# Variants of a minibinder against Brucella melitensis GMP synthase

The target is the ATP-PPase domain of GMP synthase [glutamine-hydrolyzing] from Brucella melitensis biotype 1.

Target sequence: WTMGAYREQAVEAIRKQVGSGKVICALSGGVDSSVAALLAHEAVGDQLTCILVDHGLMRKDEVQQVVEMFREHYNLPLILVDASDRFIGALEGESDPEKKRKTIGRLFIEVFEEEARKLGGADFLVQGTLYPDVIESVSFTGGPSVTIKSHHNVGGLPERMKMQLVEPLRELFKDEVRLLGKELGLPDSFIGR

Starting binder sequence: GRSPEEEFKLYRELIFIMIALFDLSEDELDQILRHLAEKALERGITREDVERYSREGLEEMAAVSRNPRFSAAGRADILAKTLAFYDELSQ

Predicted structure:
């Protein structure tokens, strides 16, 4: 067992799972989602688009550093979504903590679905760091679908996008993810963040 | 408009929800809690109020999240870090 051997196995597993499908990756600005995105990019190249949702919790210089690293250093397709007002606004007027939590979890997924639709659809979502509470709030494979209501007068519901999860880091401990990030060329300053 | 106190409470709510929803590394947790402390200072929220509002938010989150960061030990850690960052940034 080495990180180099794991990298090769993970890349091959992603290729087999994805085939010729379209892939999106959720970036959080952290190491785990970045490592997941880099593995997926090695596996499927331009089939992957990364989406960074700026929910207002990162400093602007931190957001820009992530964008520059991915676009310039790795030549990775990356979409930055400015969603800070939307996330904060979703909390106003709601007093129930459980409803707030579920609303934010669903909003996160809805933003990815919206961006995937702009790209002409997506078949797979690469994920590295979502906690089980988010997964339980929405279903990627067959449970209730959540959409953003964008059509007040439409007689039908918008079509749901069904995506399968790709979880290349699921079997790794946090220290192993950091070692894999180093193997993939992430700078020490980023890994130590 | 929202008062500085109301704005801080909304940011606190979003930050604690994000901690609940993501499996953050220790470095990511430190970064987001430092950001919370920055938001408090920007809005003139006193240390006493940061402590009080943070305890309230942590207790609310513990009622609805299974994330171990909202266990009794986890909440104490988050509160201690937030106040330490507040103190550091106020120098």
């Amino acid at each position: 067992w080495t990180m180099g051997a794991y990298r090769e196995q993970a890349v091959e597993a992603i290729r087999k799972q994805v085939g010729s499908g379209k892939v999106i990756c959720a970036l959080s600005g952290g190491v785990d989602s970045s490592v997941a995105a880099l593995l997926a990019h090695e596996a499927v190249g331009d089939q992957l688009t990364c989406i960074l949702v700026d929910h207002g919790l990162m400093r602007k210089d931190e957001v820009q550093q992530v964008v520059e690293m991915f676009r310039e250093h790795y030549n990775l397709p990356l979409i930055l979504v400015d969603a800070s007002d939307r996330f904060i606004g979703a909390l106003e007027g709601e007093s129930d903590p459980e409803k707030k939590r579920k609303t934010i979890g669903r909003l996160f997924i809805e933003v990815f679905e919206e961006e995937a639709r702009k790209l002409g659809g997506a078949d797979f979502l690469v994920q590295g760091t979502l906690y089980p509470d988010v997964i339980e709030s929405v279903s990627f494979t067959g449970g209730p679908s959540v959409t953003i209501k964008s059509h007040h007068n439409v007689g039908g519901l918008p079509e749901r996008m069904k995506m399968q999860l790709v979880e290349p880091l699921r079997e790794l401990f946090k220290d192993e993810v950091r070692l894999l990030g180093k193997e993939l060329g992430l700078p020490d300053s980023f890994i130590g963040r | 408009g929202r008062s500085p106190e109301e704005e801080f409470k909304l940011y606190r709510e979003l930050i604690f929800i994000m901690i609940a929803l993501f499996d953050l590394s220790e470095d990511e947790l430190d970064q987001i809690l430092r950001h919370l402390a920055e938001k408090a200072l920007e809005r003139g929220i006193t240390r006493e109020d940061v402590e009080r509002y943070s305890r309230e938010g942590l207790e609310e989150m513990a009622a609805v999240s299974r994330n171990p960061r909202f266990s009794a030990a986890g909440r104490a850690d988050i509160l201690a870090k937030t106040l330490a960052f507040y103190d550091e940034l106020s120098q």

All structures and binding effects described here are computed, and none has been measured.

1. The A63R mutant alters the starting binder at Ala63, a helix 3 residue with no lasting contact with the target. Its predicted affinity is maintained. Arg63 finds no partner either, which probably explains why the added length and charge matter little. The starting sequence remains the working design, on which each mutant is built and against which it is compared.

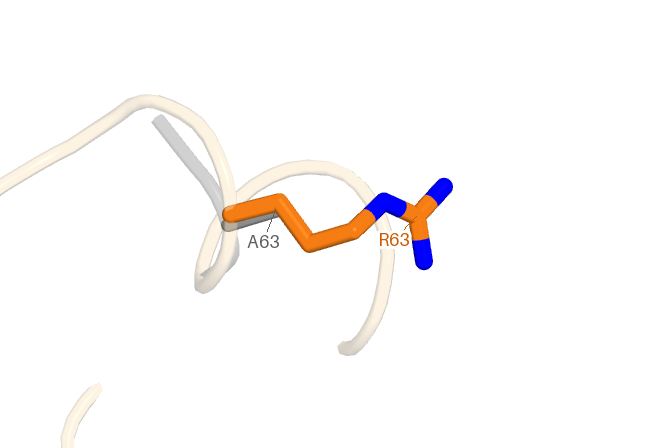
Close-up of A63R, with the old side chain gray and the new one orange; target residues, blue in close-ups, are too distant to be drawn here. The close-ups each come from a single predicted structure, whose polar contacts are dashed; the text goes by what most predictions agree on, which may be fewer bonds.

2. H35V replaces binder His35, which rests against target Leu57 from helix 2. In the presence of this edit, modeled binding appears enhanced. Val35 keeps the same contact, so the benefit may come from meeting the leucine with a compact, nonpolar side chain instead of a polar ring. H35V enters the working design.

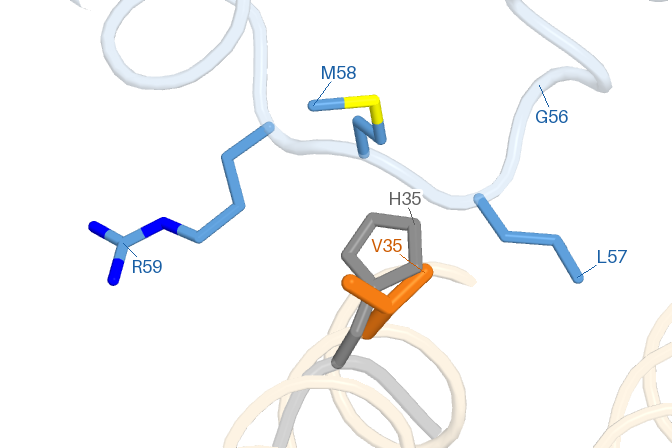
Close-up of H35V with target Gly56, Leu57, Met58 and Arg59.

3. L14I changes binder Leu14 in helix 1, which sits among target Leu57, Phe87, Ile88, Leu91 and Ile104. The modeled complex suggests that the edit greatly loosens binding. Ile14 retains these partners except Ile104. Elsewhere, binder Met18 leaves target Phe108, and contacts around target Tyr131 rearrange. Since the two isomers are similarly hydrophobic, shape is the likely cause: branching next to the backbone seems to fit this pocket poorly. Leu14 is kept.

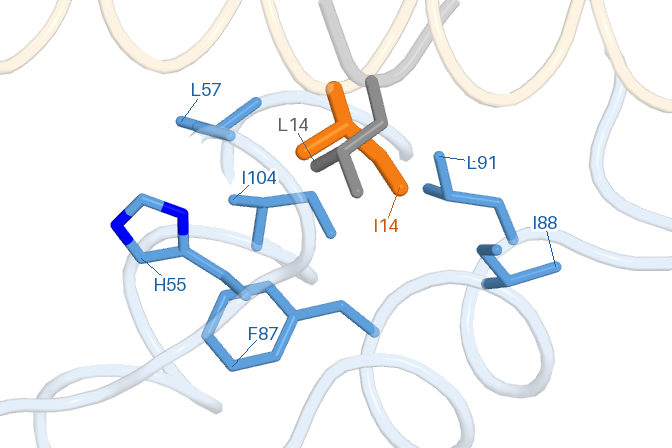
Close-up of L14I with target His55, Leu57, Phe87, Ile88, Leu91 and Ile104.

4. I17Q/F22V alters binder Ile17, which contacts target Leu91, Lys100, Arg101 and Ile104 from helix 1, and binder Phe22, a loop residue lying against target Phe108, Leu130 and Tyr131. Predicted affinity following these edits decreases sharply relative to the working design. The mutant cannot be placed reliably on the target, so its contacts are unknown. Adding polarity at one hydrophobic contact while shrinking another plausibly undermines the interface, but the two effects cannot be separated. Neither edit is kept.

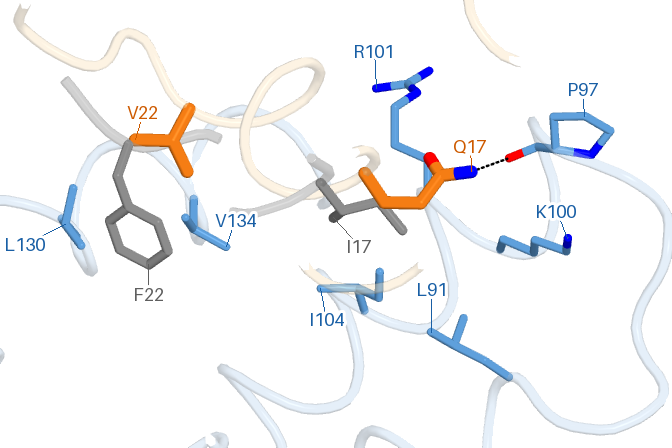
Close-up of I17Q/F22V with target Leu91, Pro97, Lys100, Arg101, Ile104, Leu130 and Val134.

5. K39P replaces binder Lys39 in helix 2, which only grazes target Gly56. With this edit, the binder is predicted to end up binding far worse. No dependable bound arrangement emerges. Because the lysine makes so little contact, the likelier cause is damage to the helix, as proline lacks the amide hydrogen needed for helical hydrogen bonding. Lys39 stays.

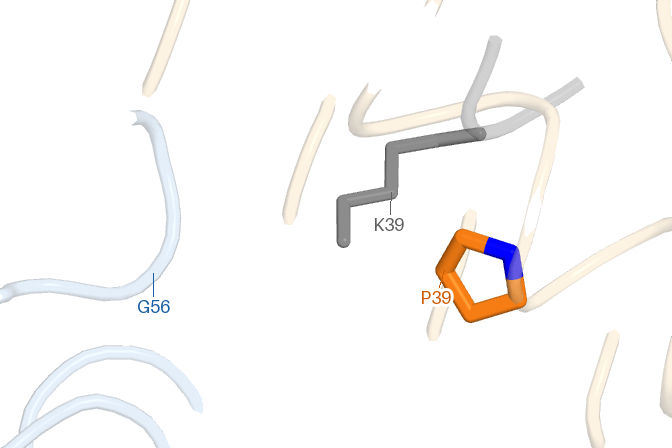
Close-up of K39P, with the mutant laid onto the working design's pose and target Gly56 drawn.

6. I15A shortens binder Ile15, a helix 1 residue in contact with target Leu57. As a result of the edit, predicted affinity is gained. Ala15 only brushes that leucine. Binder Val35 now reaches target Arg59, while binder Met18 and Asp27 lose their packing against target Leu57 and Arg193, respectively. These contacts do not readily explain the gain, although a small residue may let the neighboring helices settle more comfortably. I15A is carried forward.

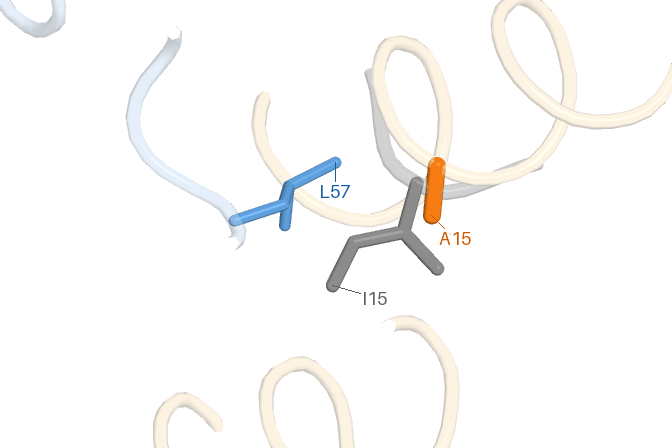
Close-up of I15A with target Leu57.

7. L10E places a carboxylate at binder Leu10 in helix 1, which lies against target Ile88 and Leu91. The mutant's computed affinity decreases. Glu10 makes only glancing contact with these residues and with target Glu92. A charged group is probably a poor cover for the nonpolar patch, and the nearby target glutamate may repel it. Leu10 is retained.

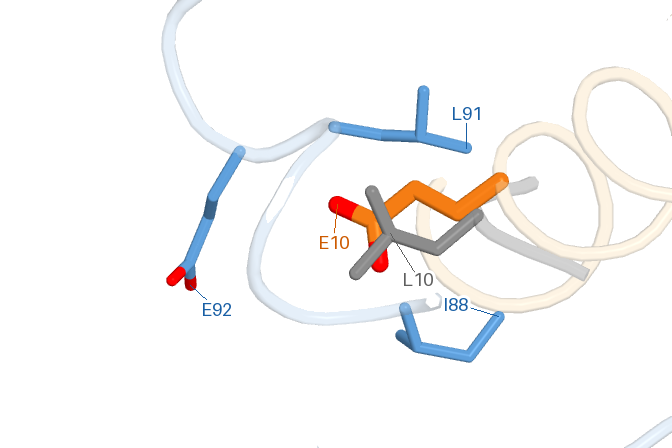
Close-up of L10E with target Ile88, Leu91 and Glu92.

8. R2H/E13Y changes residues that form salt bridges: binder Arg2, in the N-terminal loop, pairs with target Glu92, and binder Glu13, in helix 1, with target Lys100. With both edits present, binding appears diminished in the model. His2 hydrogen-bonds to the glutamate and Tyr13 lies along the lysine, but both salt bridges are gone, and binder Ile17 parts from target Leu91. Lost charge pairing is a plausible cause, though neither edit is tested alone. The pair is set aside.

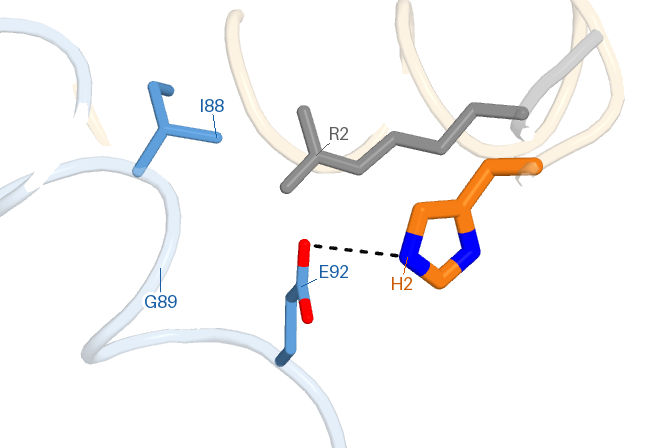
Close-up of R2H with target Ile88, Gly89 and Glu92.

9. I32Y enlarges binder Ile32 in helix 2, which has only marginal contact with target Leu57. The modeled complex suggests essentially no change in binding. Tyr32 packs against target His55 and Leu57 and hydrogen-bonds to the histidine, while binder Leu21 loses contact with target Arg101. The added contacts bring no evident benefit, perhaps because accommodating the ring has an offsetting cost. The working design is unchanged.

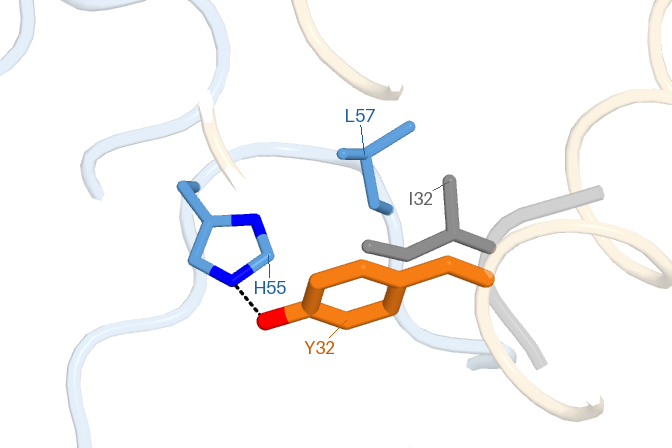
Close-up of I32Y with target His55 and Leu57.

10. E13D/M18L alters helix 1 at binder Glu13, the salt-bridge partner of target Lys100, and binder Met18, which contacts target His55 and Phe108. With the working design as reference, predicted affinity increases. Asp13 preserves the salt bridge, and Leu18 adds target Leu57 to the methionine's partners. Binder Leu21 also gains target Val134, although binder Glu38 loses its salt bridge to target Arg59. Leucine may fill its site more snugly, or the shorter acid may pair at a lower cost in flexibility, but neither edit can be credited alone. Both join the working design.

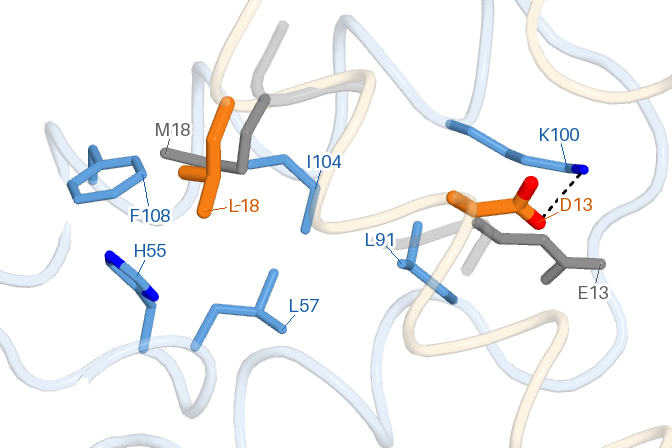
Close-up of E13D/M18L with target His55, Leu57, Leu91, Lys100, Ile104 and Phe108.

11. L36Y replaces binder Leu36 in helix 2, which just reaches target Leu57. Here the binder is expected to end up binding about as well as before. Tyr36 likewise only skims the leucine, suggesting that the position is too peripheral for a larger ring to help. The edit is not adopted.

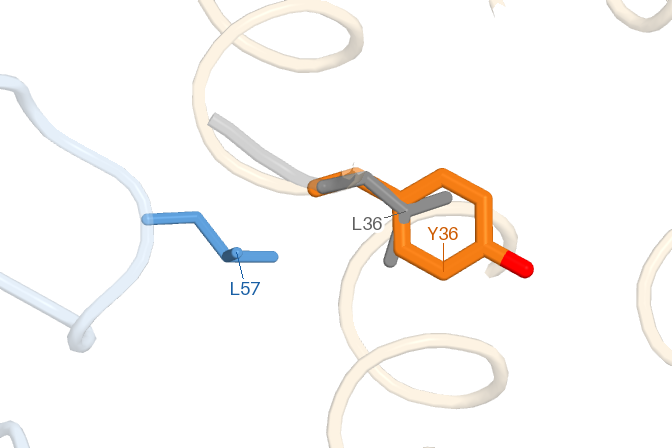
Close-up of L36Y with target Leu57.

12. F22Y adds a hydroxyl to binder Phe22, which now rests on target Phe108 and Thr129. As a result, computed affinity is neither appreciably gained nor lost. Tyr22 keeps both partners and adds target Leu130, while hydrogen bonds from the binder to target Ser28 and Arg101 disappear elsewhere. The shared aromatic ring probably does the useful packing. Phe22 remains.

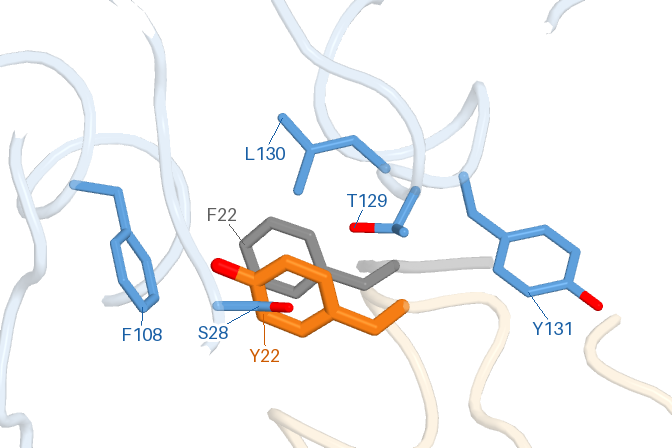
Close-up of F22Y with target Ser28, Phe108, Thr129, Leu130 and Tyr131.

13. A15M lengthens binder Ala15, which lies at the edge of contact with target Leu57. The mutant's predicted affinity decreases. Met15 packs against that leucine and binder Leu14 gains target Leu91, so the contacts alone do not account for the decline. As alanine outperforms both isoleucine and methionine, bulk at this position may strain the fit. Ala15 is kept.

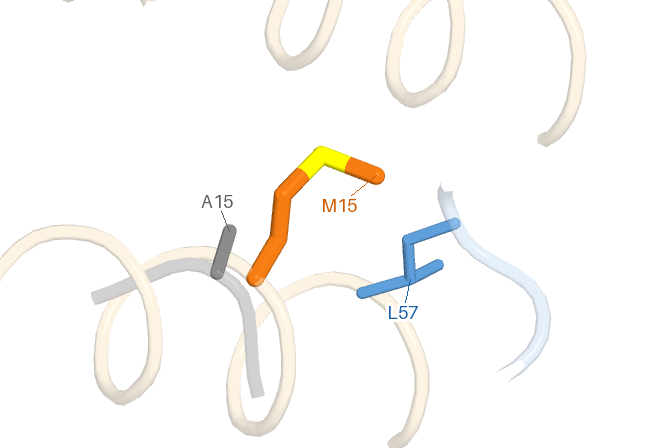
Close-up of A15M with target Leu57.

14. D27E/V64E changes binder Asp27 in helix 2, which touches target Arg193 and hydrogen-bonds to its backbone, and binder Val64 in helix 3, which contacts target Pro97 and Glu98 and makes a backbone hydrogen bond to target Arg101. In the presence of these edits, modeled binding appears unaffected. Both hydrogen bonds are lost, leaving Glu27 against target Arg193 and Glu64 against target Pro97. These sites seem tolerant, although opposing effects could cancel. Neither edit is carried forward.

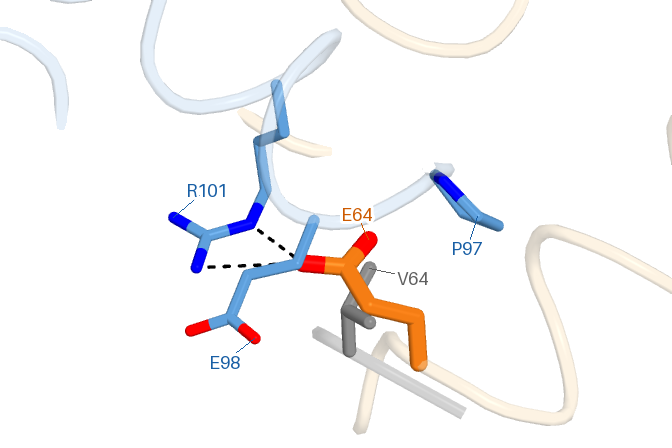
Close-up of V64E with target Pro97, Glu98 and Arg101.

15. R2M removes the charge of binder Arg2, which lies against target Glu92 and forms a salt bridge with it. The modeled complex suggests that binding is about the same. Met2 keeps the packing without the charge pair, and binder Leu10 also reaches the glutamate. The salt bridge therefore seems to contribute little, as is common for ion pairs near a flexible terminus. Arg2 stays.

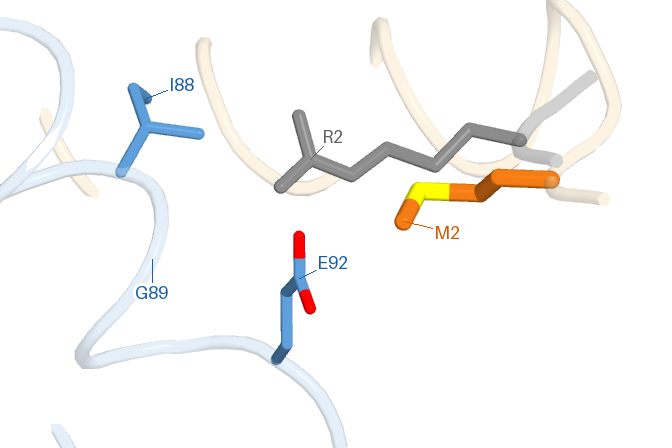
Close-up of R2M with target Ile88, Gly89 and Glu92.

16. R2G/N67T alters the binder loop residues Arg2, paired with target Glu92, and Asn67, which lies against target Tyr131. Predicted affinity following the edits is maintained. Neither Gly2 nor Thr67 holds a persistent contact with the target, which suggests that both original contacts are dispensable. The edits are not adopted.

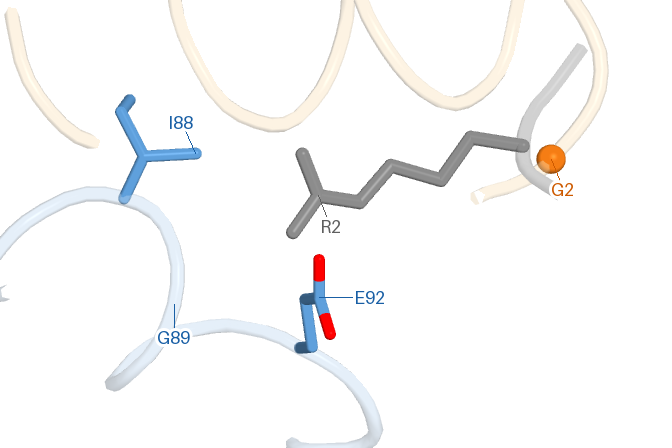
Close-up of R2G with target Ile88, Gly89 and Glu92.

The best design overall is mutant 10, which carries E13D/I15A/M18L/H35V relative to the start. It is predicted to bind far better than the starting binder, and its interface is modeled with confidence.

Final binder sequence: GRSPEEEFKLYRDLAFILIALFDLSEDELDQILRVLAEKALERGITREDVERYSREGLEEMAAVSRNPRFSAAGRADILAKTLAFYDELSQ

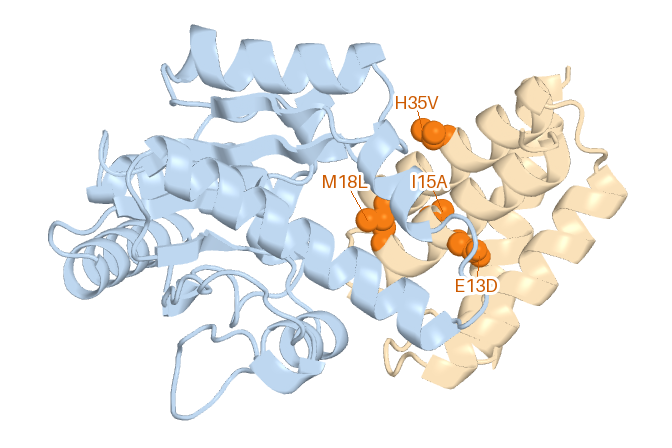
The whole final complex, with the target pale blue, the binder pale orange and the side chains that differ from the start shown as orange spheres.

The predictions favor a binder whose helix 1 presents a closely fitted, nonpolar face to target Leu57, Phe87, Ile88, Leu91, Ile104 and Phe108. On the binder, leucine is strongly preferred to isoleucine at position 14 and is preferred to glutamate at position 10. Position 15 does best with alanine, and position 35 does better with valine than with histidine. Leu18 and Asp13 are favored as a pair, with the acid facing target Lys100. A hydrophobic residue at binder position 17 and an aromatic ring at 22, either phenylalanine or tyrosine, appear worth keeping, although their loss is tested only jointly.

Binder positions 2, 27, 32, 36, 63, 64 and 67 accept the substitutions tried without predicted gain. The models disfavor branching next to the backbone at position 14, bulk at 15, negative charge at 10, proline at 39 in helix 2, and the combined loss of the salt bridges at 2 and 13.